# Mutating a nanobody against a rhodanese domain-containing protein

The target is a rhodanese domain-containing protein: MPSPVSEVPAAPSDIALQHFSRRLTFETDCSDVHASQQAGEVDFVLVDVRGPLAYERGHVPGAINIPTRSLTAQSLAAYPKTTLFVVYCAGPHCNGANKAAVRLATLGYPVKEMIGGVMGWLDEGFRLTGLVERVADTAVSCDC

The starting nanobody, numbered sequentially rather than by an antibody scheme: EVQLVESGGGLVQAGGSLRLSCVASGIISEYRFMAWYRQPPGNERDWVATILSRNEKYADSVKGRFTVSRDNAKNTLYLQMNSLEPEDTATYYCWDGKSKIWGQGTLVTVSS

The two are predicted to dock like this:
């Protein structure tokens, strides 16, 4: 009898290739963001799309705060259209980064999500900037 | 509040060089997206250059002639302008992506 994992067969490999290759164009992860920062080779604007209070309590070093509803043509007017934005929210339980990516793409900006958000950052053992700098002991709620 | 103050503008002959400075009232980190813009007389502000970490980008009209850099110890962003042309005549502005604040501008006039 097939296990619960194999009960639904995997997609054909050519379909899987298309699917997962496309995901790489939408997403980056906390480890890649952190590695870019450590190497001094940041070529993206990191955006925390949570509310200002969550941002002040603790955010990824180098991130600016632009809550999703504040991603407008006016608020972004001075960013050249070639600017790569990388957005994140609280964690995988929140779709706030996806909503922000939709807004940025609608405005014509290149965009990726940093998957894992604040939760993923802390799970990697990376530090936050702000009032809560400790790894992993604080529940992270969606505040998008 | 962050304030940005540009300096280094002036009158220069075509083919000459100038270095503009933008001094910030706060710390400029390597992660901070900063840019130079210019506004030619009677026209809109045009993007000139962007710096983010060691990543520099330039408008096509200035590539190879202008170089953006920063000195974090001095909280200063620079624009080195070489091989200046009369079409480079403009008020040059510094912009900070985090605060979204503009400097007051510094005038560059390039005479033929």
């Amino acid at each position: 009898m097939p296990s619960p994992v194999s009960e639904v067969p995997a997609a054909p490999s050519d379909i899987a290739l298309q699917h997962f290759s496309r995901r790489l164009t939408f997403e980056t992860d906390c480890s890649d963001v952190h590695a870019s920062q450590q190497a001094g080779e940041v070529d993206f604007v990191l955006v925390d799309v949570r509310g200002p209070l969550a941002y002040e309590r603790g955010h990824v070093p180098g991130a600016i705060n632009i809550p999703t509803r504040s991603l407008t043509a006016q608020s972004l007017a001075a960013y050249p259209k070639t600017t790569l934005f990388v957005v994140y929210c609280a964690g995988p339980h929140c779709n706030g980064a996806n909503k922000a990516a939709v807004r940025l793409a609608t405005l014509g900006y290149p965009v990726k999500e940093m998957i894992g958000g604040v939760m993923g950052w802390l799970d990697e053992g990376f530090r936050l900037t702000g009032l809560v700098e400790r790894v992993a002991d604080t529940a992270v709620s969606c505040d998008c | 509040e962050v304030q940005l103050v540009e300096s280094g503008g002036g009158l220069v002959q075509a083919g000459g060089s100038l270095r503009l400075s933008c001094v910030a009232s706060g710390i400029i980190s390597e992660y901070r997206f900063m840019a130079w813009y210019r506004q030619p007389p009677g026209n809109e502000r045009d993007w000139v250059a962007t710096i983010l970490s060691r990543n520099e980008k330039y408008a096509d009209s200035v590539k190879g002639r202008f170089t953006v850099s920063r000195d974090n110890a001095k909280n200063t962003l620079y624009l080195q302008m070489n091989s200046l042309e009369p079409e480079d005549t403009a008020t040059y502005y510094c912009w900070d992506g985090k605060s979204k604040i503009w400097g007051q501008g510094t005038l560059v006039t390039v005479s033929s």

All structures and binding effects here are predicted by computer, not measured in a laboratory.

1. The first mutant changes T to L at position 50, in the nanobody's CDR2 loop, and ranks far below the starting design, which serves as the reference. T50 only grazes target P80, and with leucine the complex cannot be modelled reliably. So faint a contact does not explain the drop.

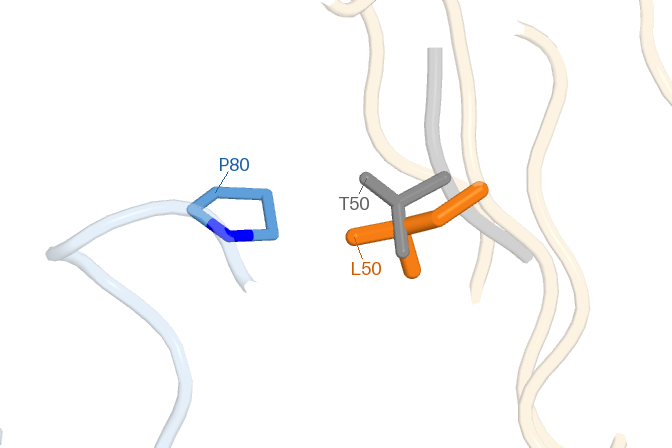
T to L at position 50 beside target P80, with the old side chain gray, the new one orange and the target blue. In every panel, a dashed line is a polar contact in that particular model; the description keeps to bonds found in a majority of the models.

2. Changing R to P at position 54, also in CDR2, is predicted to be very harmful. R54 hydrogen-bonds to the backbone of target A39 and G40, while the mutant finds no convincing binding position. Proline cannot donate hydrogen bonds and may also distort the loop.

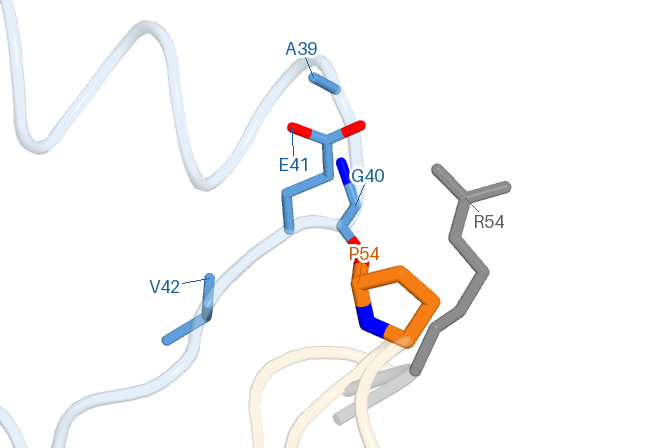
R to P at position 54, with target A39 to V42.

3. With K to R at position 98, in CDR3, the modelled interaction gets weaker. K98 rests against I64 on a target strand, but the mutant's placement is uncertain. Both residues are positive, so the shape of the side chain may matter.

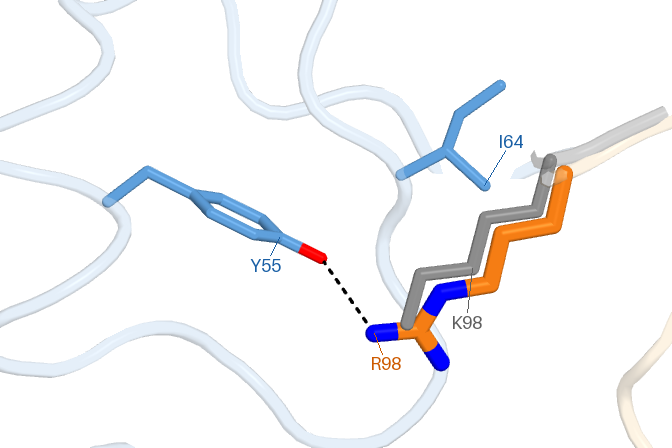
K to R at position 98, with target Y55 and I64.

4. Mutating Y to D at position 31, in CDR1, gives a design that ranks far lower. Y31 lies across target Q37, V42, P61 and G62, and with aspartate no dependable complex emerges. A short, charged side chain probably cannot replace the broad ring.

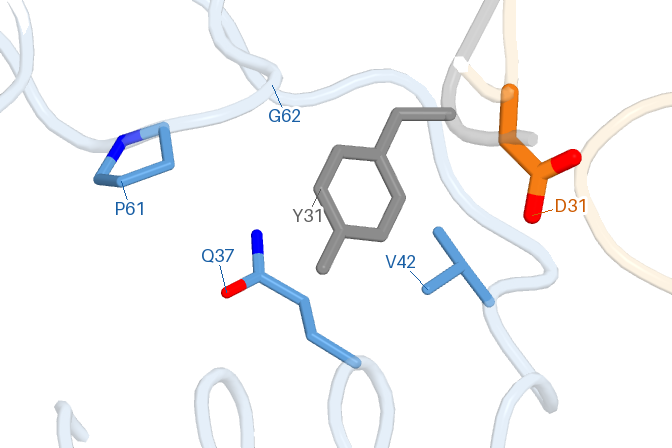
Y to D at position 31, overlaid on the reference pose, with target Q37, V42, P61 and G62.

5. This mutant pairs L to I at position 52 with E to A at position 56, both in CDR2. It is predicted to bind much more tightly and becomes the reference. L52 touches target D43, F44 and V45, whereas I52 shifts to V42, D43 and F44. Neither version of position 56 holds a steady contact. Isoleucine's branching may suit this target loop, and removing a negative charge may help near an acidic stretch, but the two effects cannot be separated.

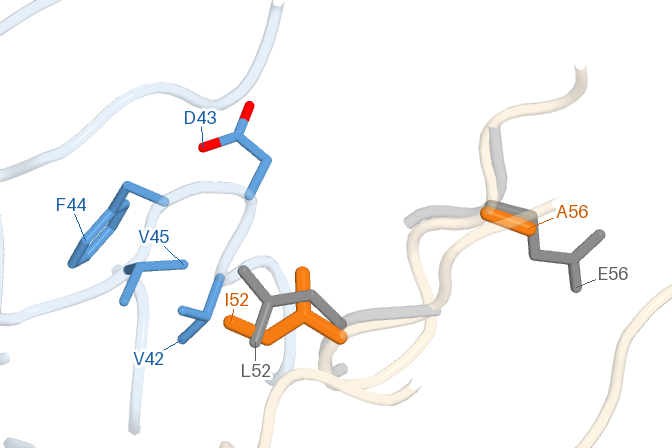
L to I at position 52 and E to A at position 56, with target V42 to V45.

6. Y to R at position 31 is far inferior by the score. Arginine keeps target Q37 and G62 but loses V42 and P61, although binder S53 picks up a contact with V42. A flexible, charged chain seems a poor cover for this partly nonpolar patch.

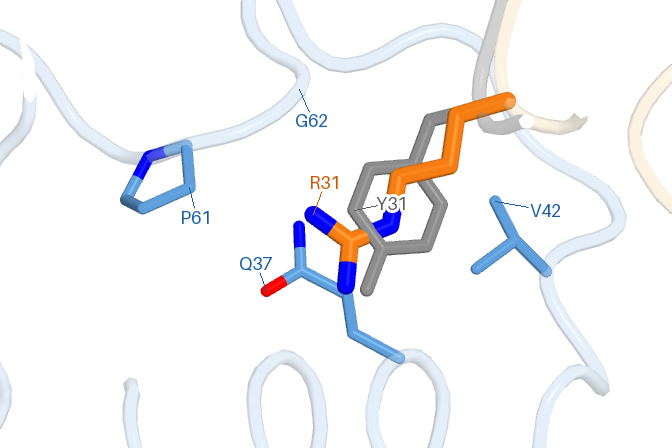
Y to R at position 31, with target Q37, V42, P61 and G62.

7. With T to F at position 50, the modelled interaction gets stronger, and this mutant becomes the reference. T50 by now sits against target P80, as does the new phenylalanine. Aromatic rings stack well on proline, which could explain the contrast with leucine, though leucine was tried before positions 52 and 56 changed.

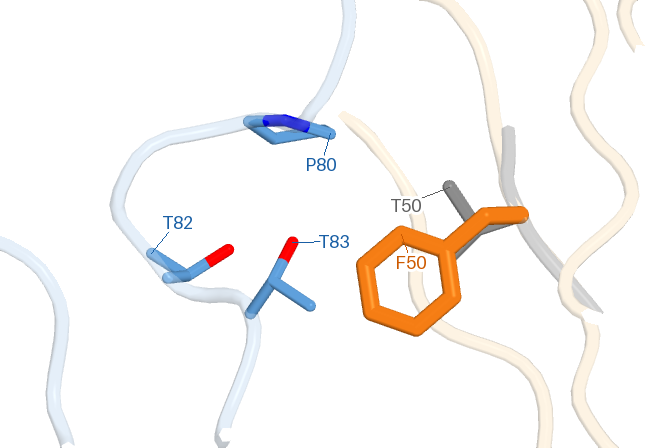
T to F at position 50, with target P80, T82 and T83.

8. The mutant with E to T at position 30, in CDR1, is predicted to bind more weakly. E30 just brushes Q37 on a target helix, while threonine makes no lasting contact. Glutamate's reach or charge may contribute more than that light touch suggests.

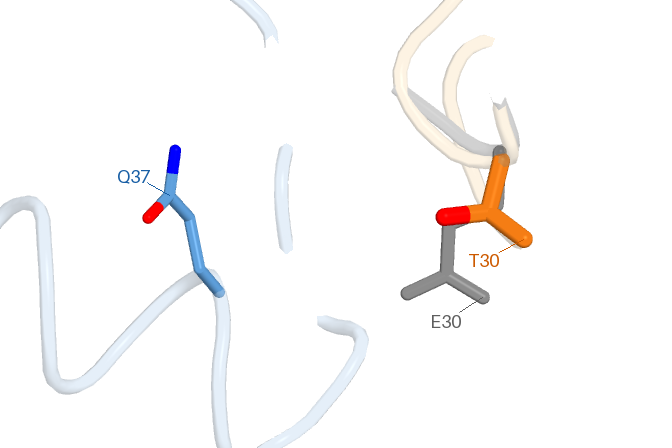
E to T at position 30, with target Q37.

9. W to I at position 95, in CDR3, ranks lower. Tryptophan presses against target A78 and Y79, but isoleucine reaches only A78, presumably because it is smaller. Elsewhere, binder I52 loses target D43, and target A78 trades its contact with binder W102 for one with F33.

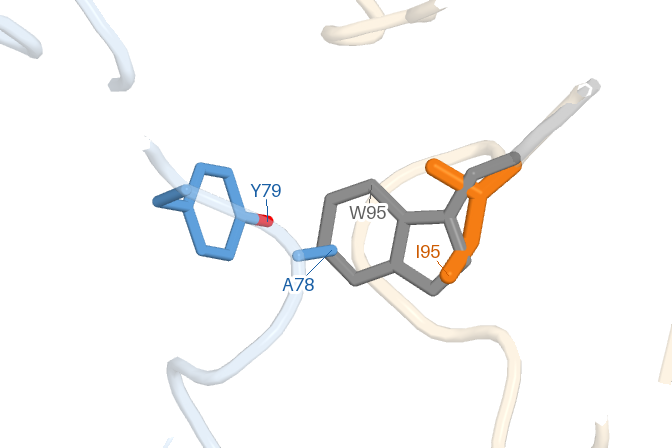
W to I at position 95, with target A78 and Y79.

10. Changing Y to F at position 31 is predicted to be harmless, ranking about level, and the reference keeps tyrosine. Phenylalanine holds target Q37, V42 and G62 while letting go of P61. The ring therefore appears to matter more than the hydroxyl group or the P61 contact.

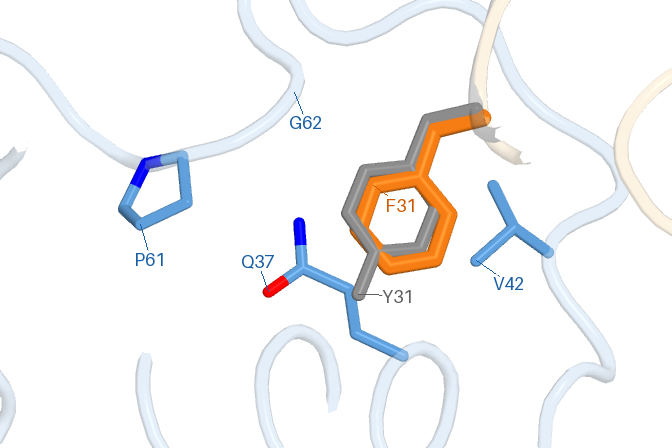
Y to F at position 31, with target Q37, V42, P61 and G62.

11. S to D at position 29, in CDR1, is predicted to be helpful and joins the reference. Both residues merely skim target G62, so the contacts do not explain the gain. An effect on loop shape or longer-range electrostatics is possible.

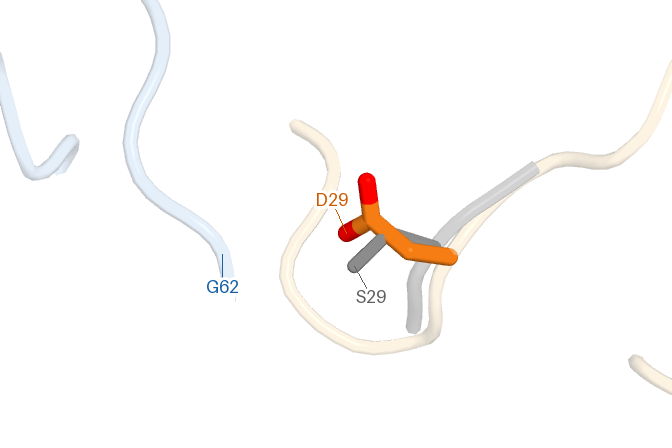
S to D at position 29, with target G62.

12. The modelled interaction gets weaker with Y to L at position 31. Leucine retains target Q37 and G62 but misses V42 and P61, and binder F33 parts from target T83. Being hydrophobic is apparently not enough without the ring's reach and flat face.

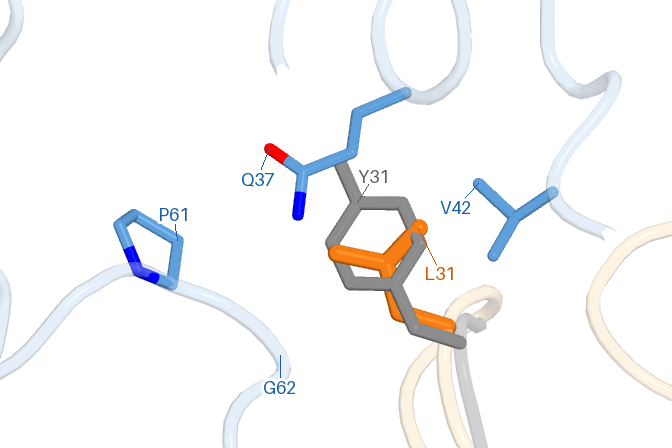
Y to L at position 31, with target Q37, V42, P61 and G62.

13. Together, D to H at position 29 and Y to I at position 31 rank far lower. Histidine gives up the light touch on target G62, and isoleucine keeps only V42 of tyrosine's target partners. Losing the ring is a plausible cause, but either mutation could contribute.

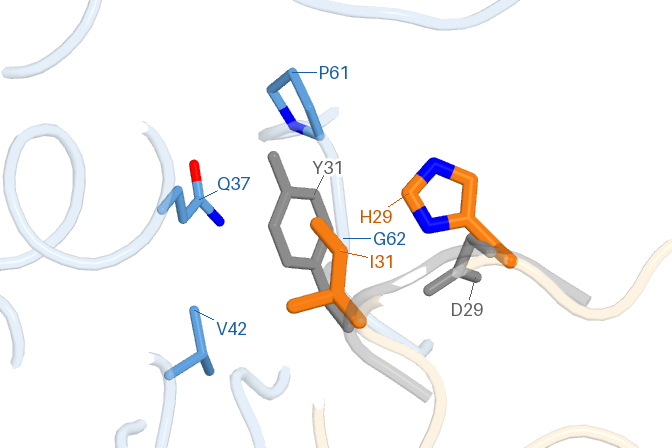
D to H at position 29 and Y to I at position 31, with target Q37, V42, P61 and G62.

14. With W to Y at position 95, the nanobody is predicted to bind much more weakly. Like isoleucine, tyrosine meets target A78 but not Y79. Binder F33 and I52 also lose target T83 and D43, respectively. This site seems to need tryptophan's larger double ring, not just an aromatic one.

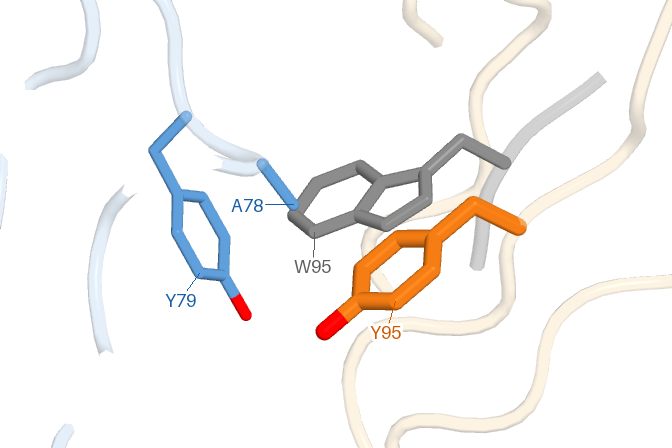
W to Y at position 95, with target A78 and Y79.

15. Combining S to V at position 53, in CDR2, with K to I at position 98 is predicted to be very harmful. In the reference, S53 hydrogen-bonds to the backbone of target G40 and touches V42, while K98 leans on target I64. The mutant cannot be placed with confidence. Valine lacks serine's hydroxyl and isoleucine lacks lysine's length and charge, so either could be responsible.

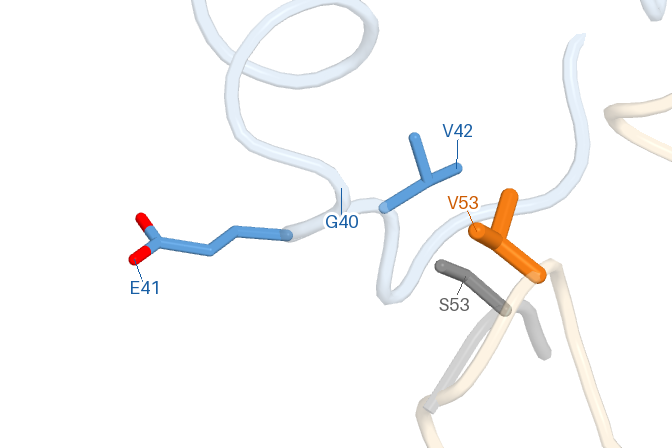
S to V at position 53, with target G40, E41 and V42.

16. The mutant carrying I to H at position 52 and S to V at position 53 is far inferior by the score. The original pair engages target G40 and V42 to F44, but the new pair yields no reliable binding arrangement. Valine at 53 is shared with the previous mutant, making it a suspect, though it is never tested alone.

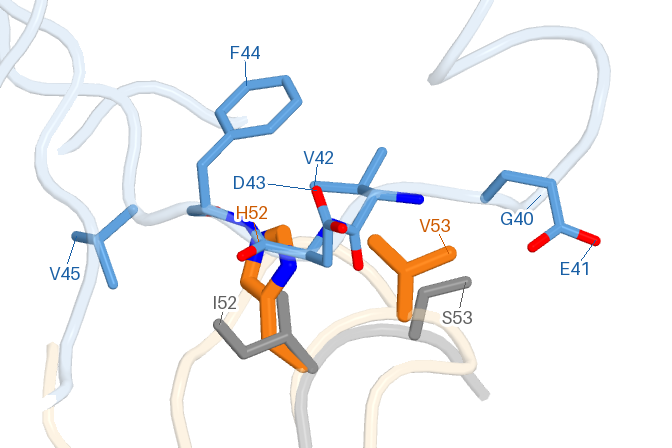
I to H at position 52 and S to V at position 53, overlaid on the reference pose, with target G40 to V45.

17. N to E at position 55, in CDR2, together with W to L at position 95, ranks lower. N55 hydrogen-bonds to the backbone of target V42 and touches D43. Glutamate loses that bond and lies against target E41, V42 and D43, where like charges may repel. L95 keeps target A78 but loses Y79, and binder W102 comes away from A78. A new hydrogen bond from binder K57 to the backbone of target T82 apparently does not compensate.

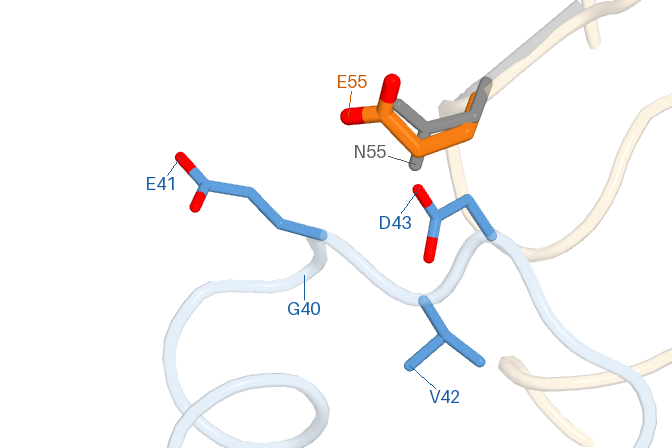
N to E at position 55, with target G40 to D43.

The best design overall is mutant 11, which ranks far above the start and has a confidently modelled interface. It carries S to D at position 29, T to F at position 50, L to I at position 52 and E to A at position 56.

Its sequence is: EVQLVESGGGLVQAGGSLRLSCVASGIIDEYRFMAWYRQPPGNERDWVAFIISRNAKYADSVKGRFTVSRDNAKNTLYLQMNSLEPEDTATYYCWDGKSKIWGQGTLVTVSS

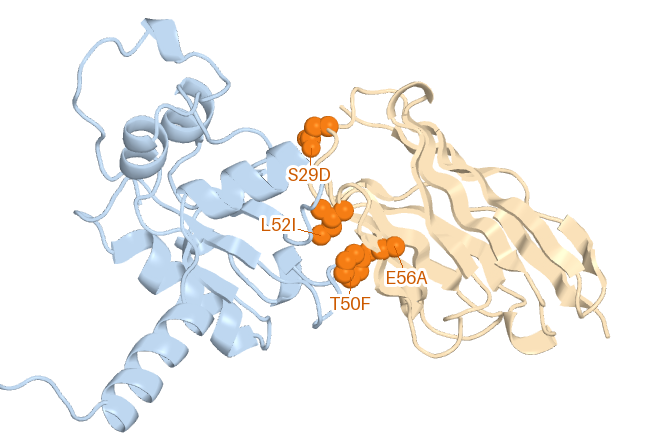
The final complex, with the target pale blue, the binder pale orange and the side chains that differ from the start as orange spheres.

Against this target, the predictions favor aromatic side chains laid over its loops. Binder position 31 is best as Y or F, covering target Q37, V42 and G62, and position 95 as W, spanning target A78 and Y79. Binder F50 joins F33 and W47 around target P80. Nearby, binder Y37 and G97 hydrogen-bond to target A78 and Y79, respectively, though neither position is varied here.

Along the target stretch from A39 to F44, the predictions favor binder I52 for packing, tested together with A56, and S53, R54 and N55 for hydrogen bonds to the target backbone. They also prefer acidic D29 and E30 at the edge of the interface, and K98 against target I64. They argue against nonaromatic residues at 31, smaller residues at 95, leucine at 50, proline at 54 and arginine at 98. Valine at 53 and glutamate at 55 also look risky, although that evidence comes only from double mutants.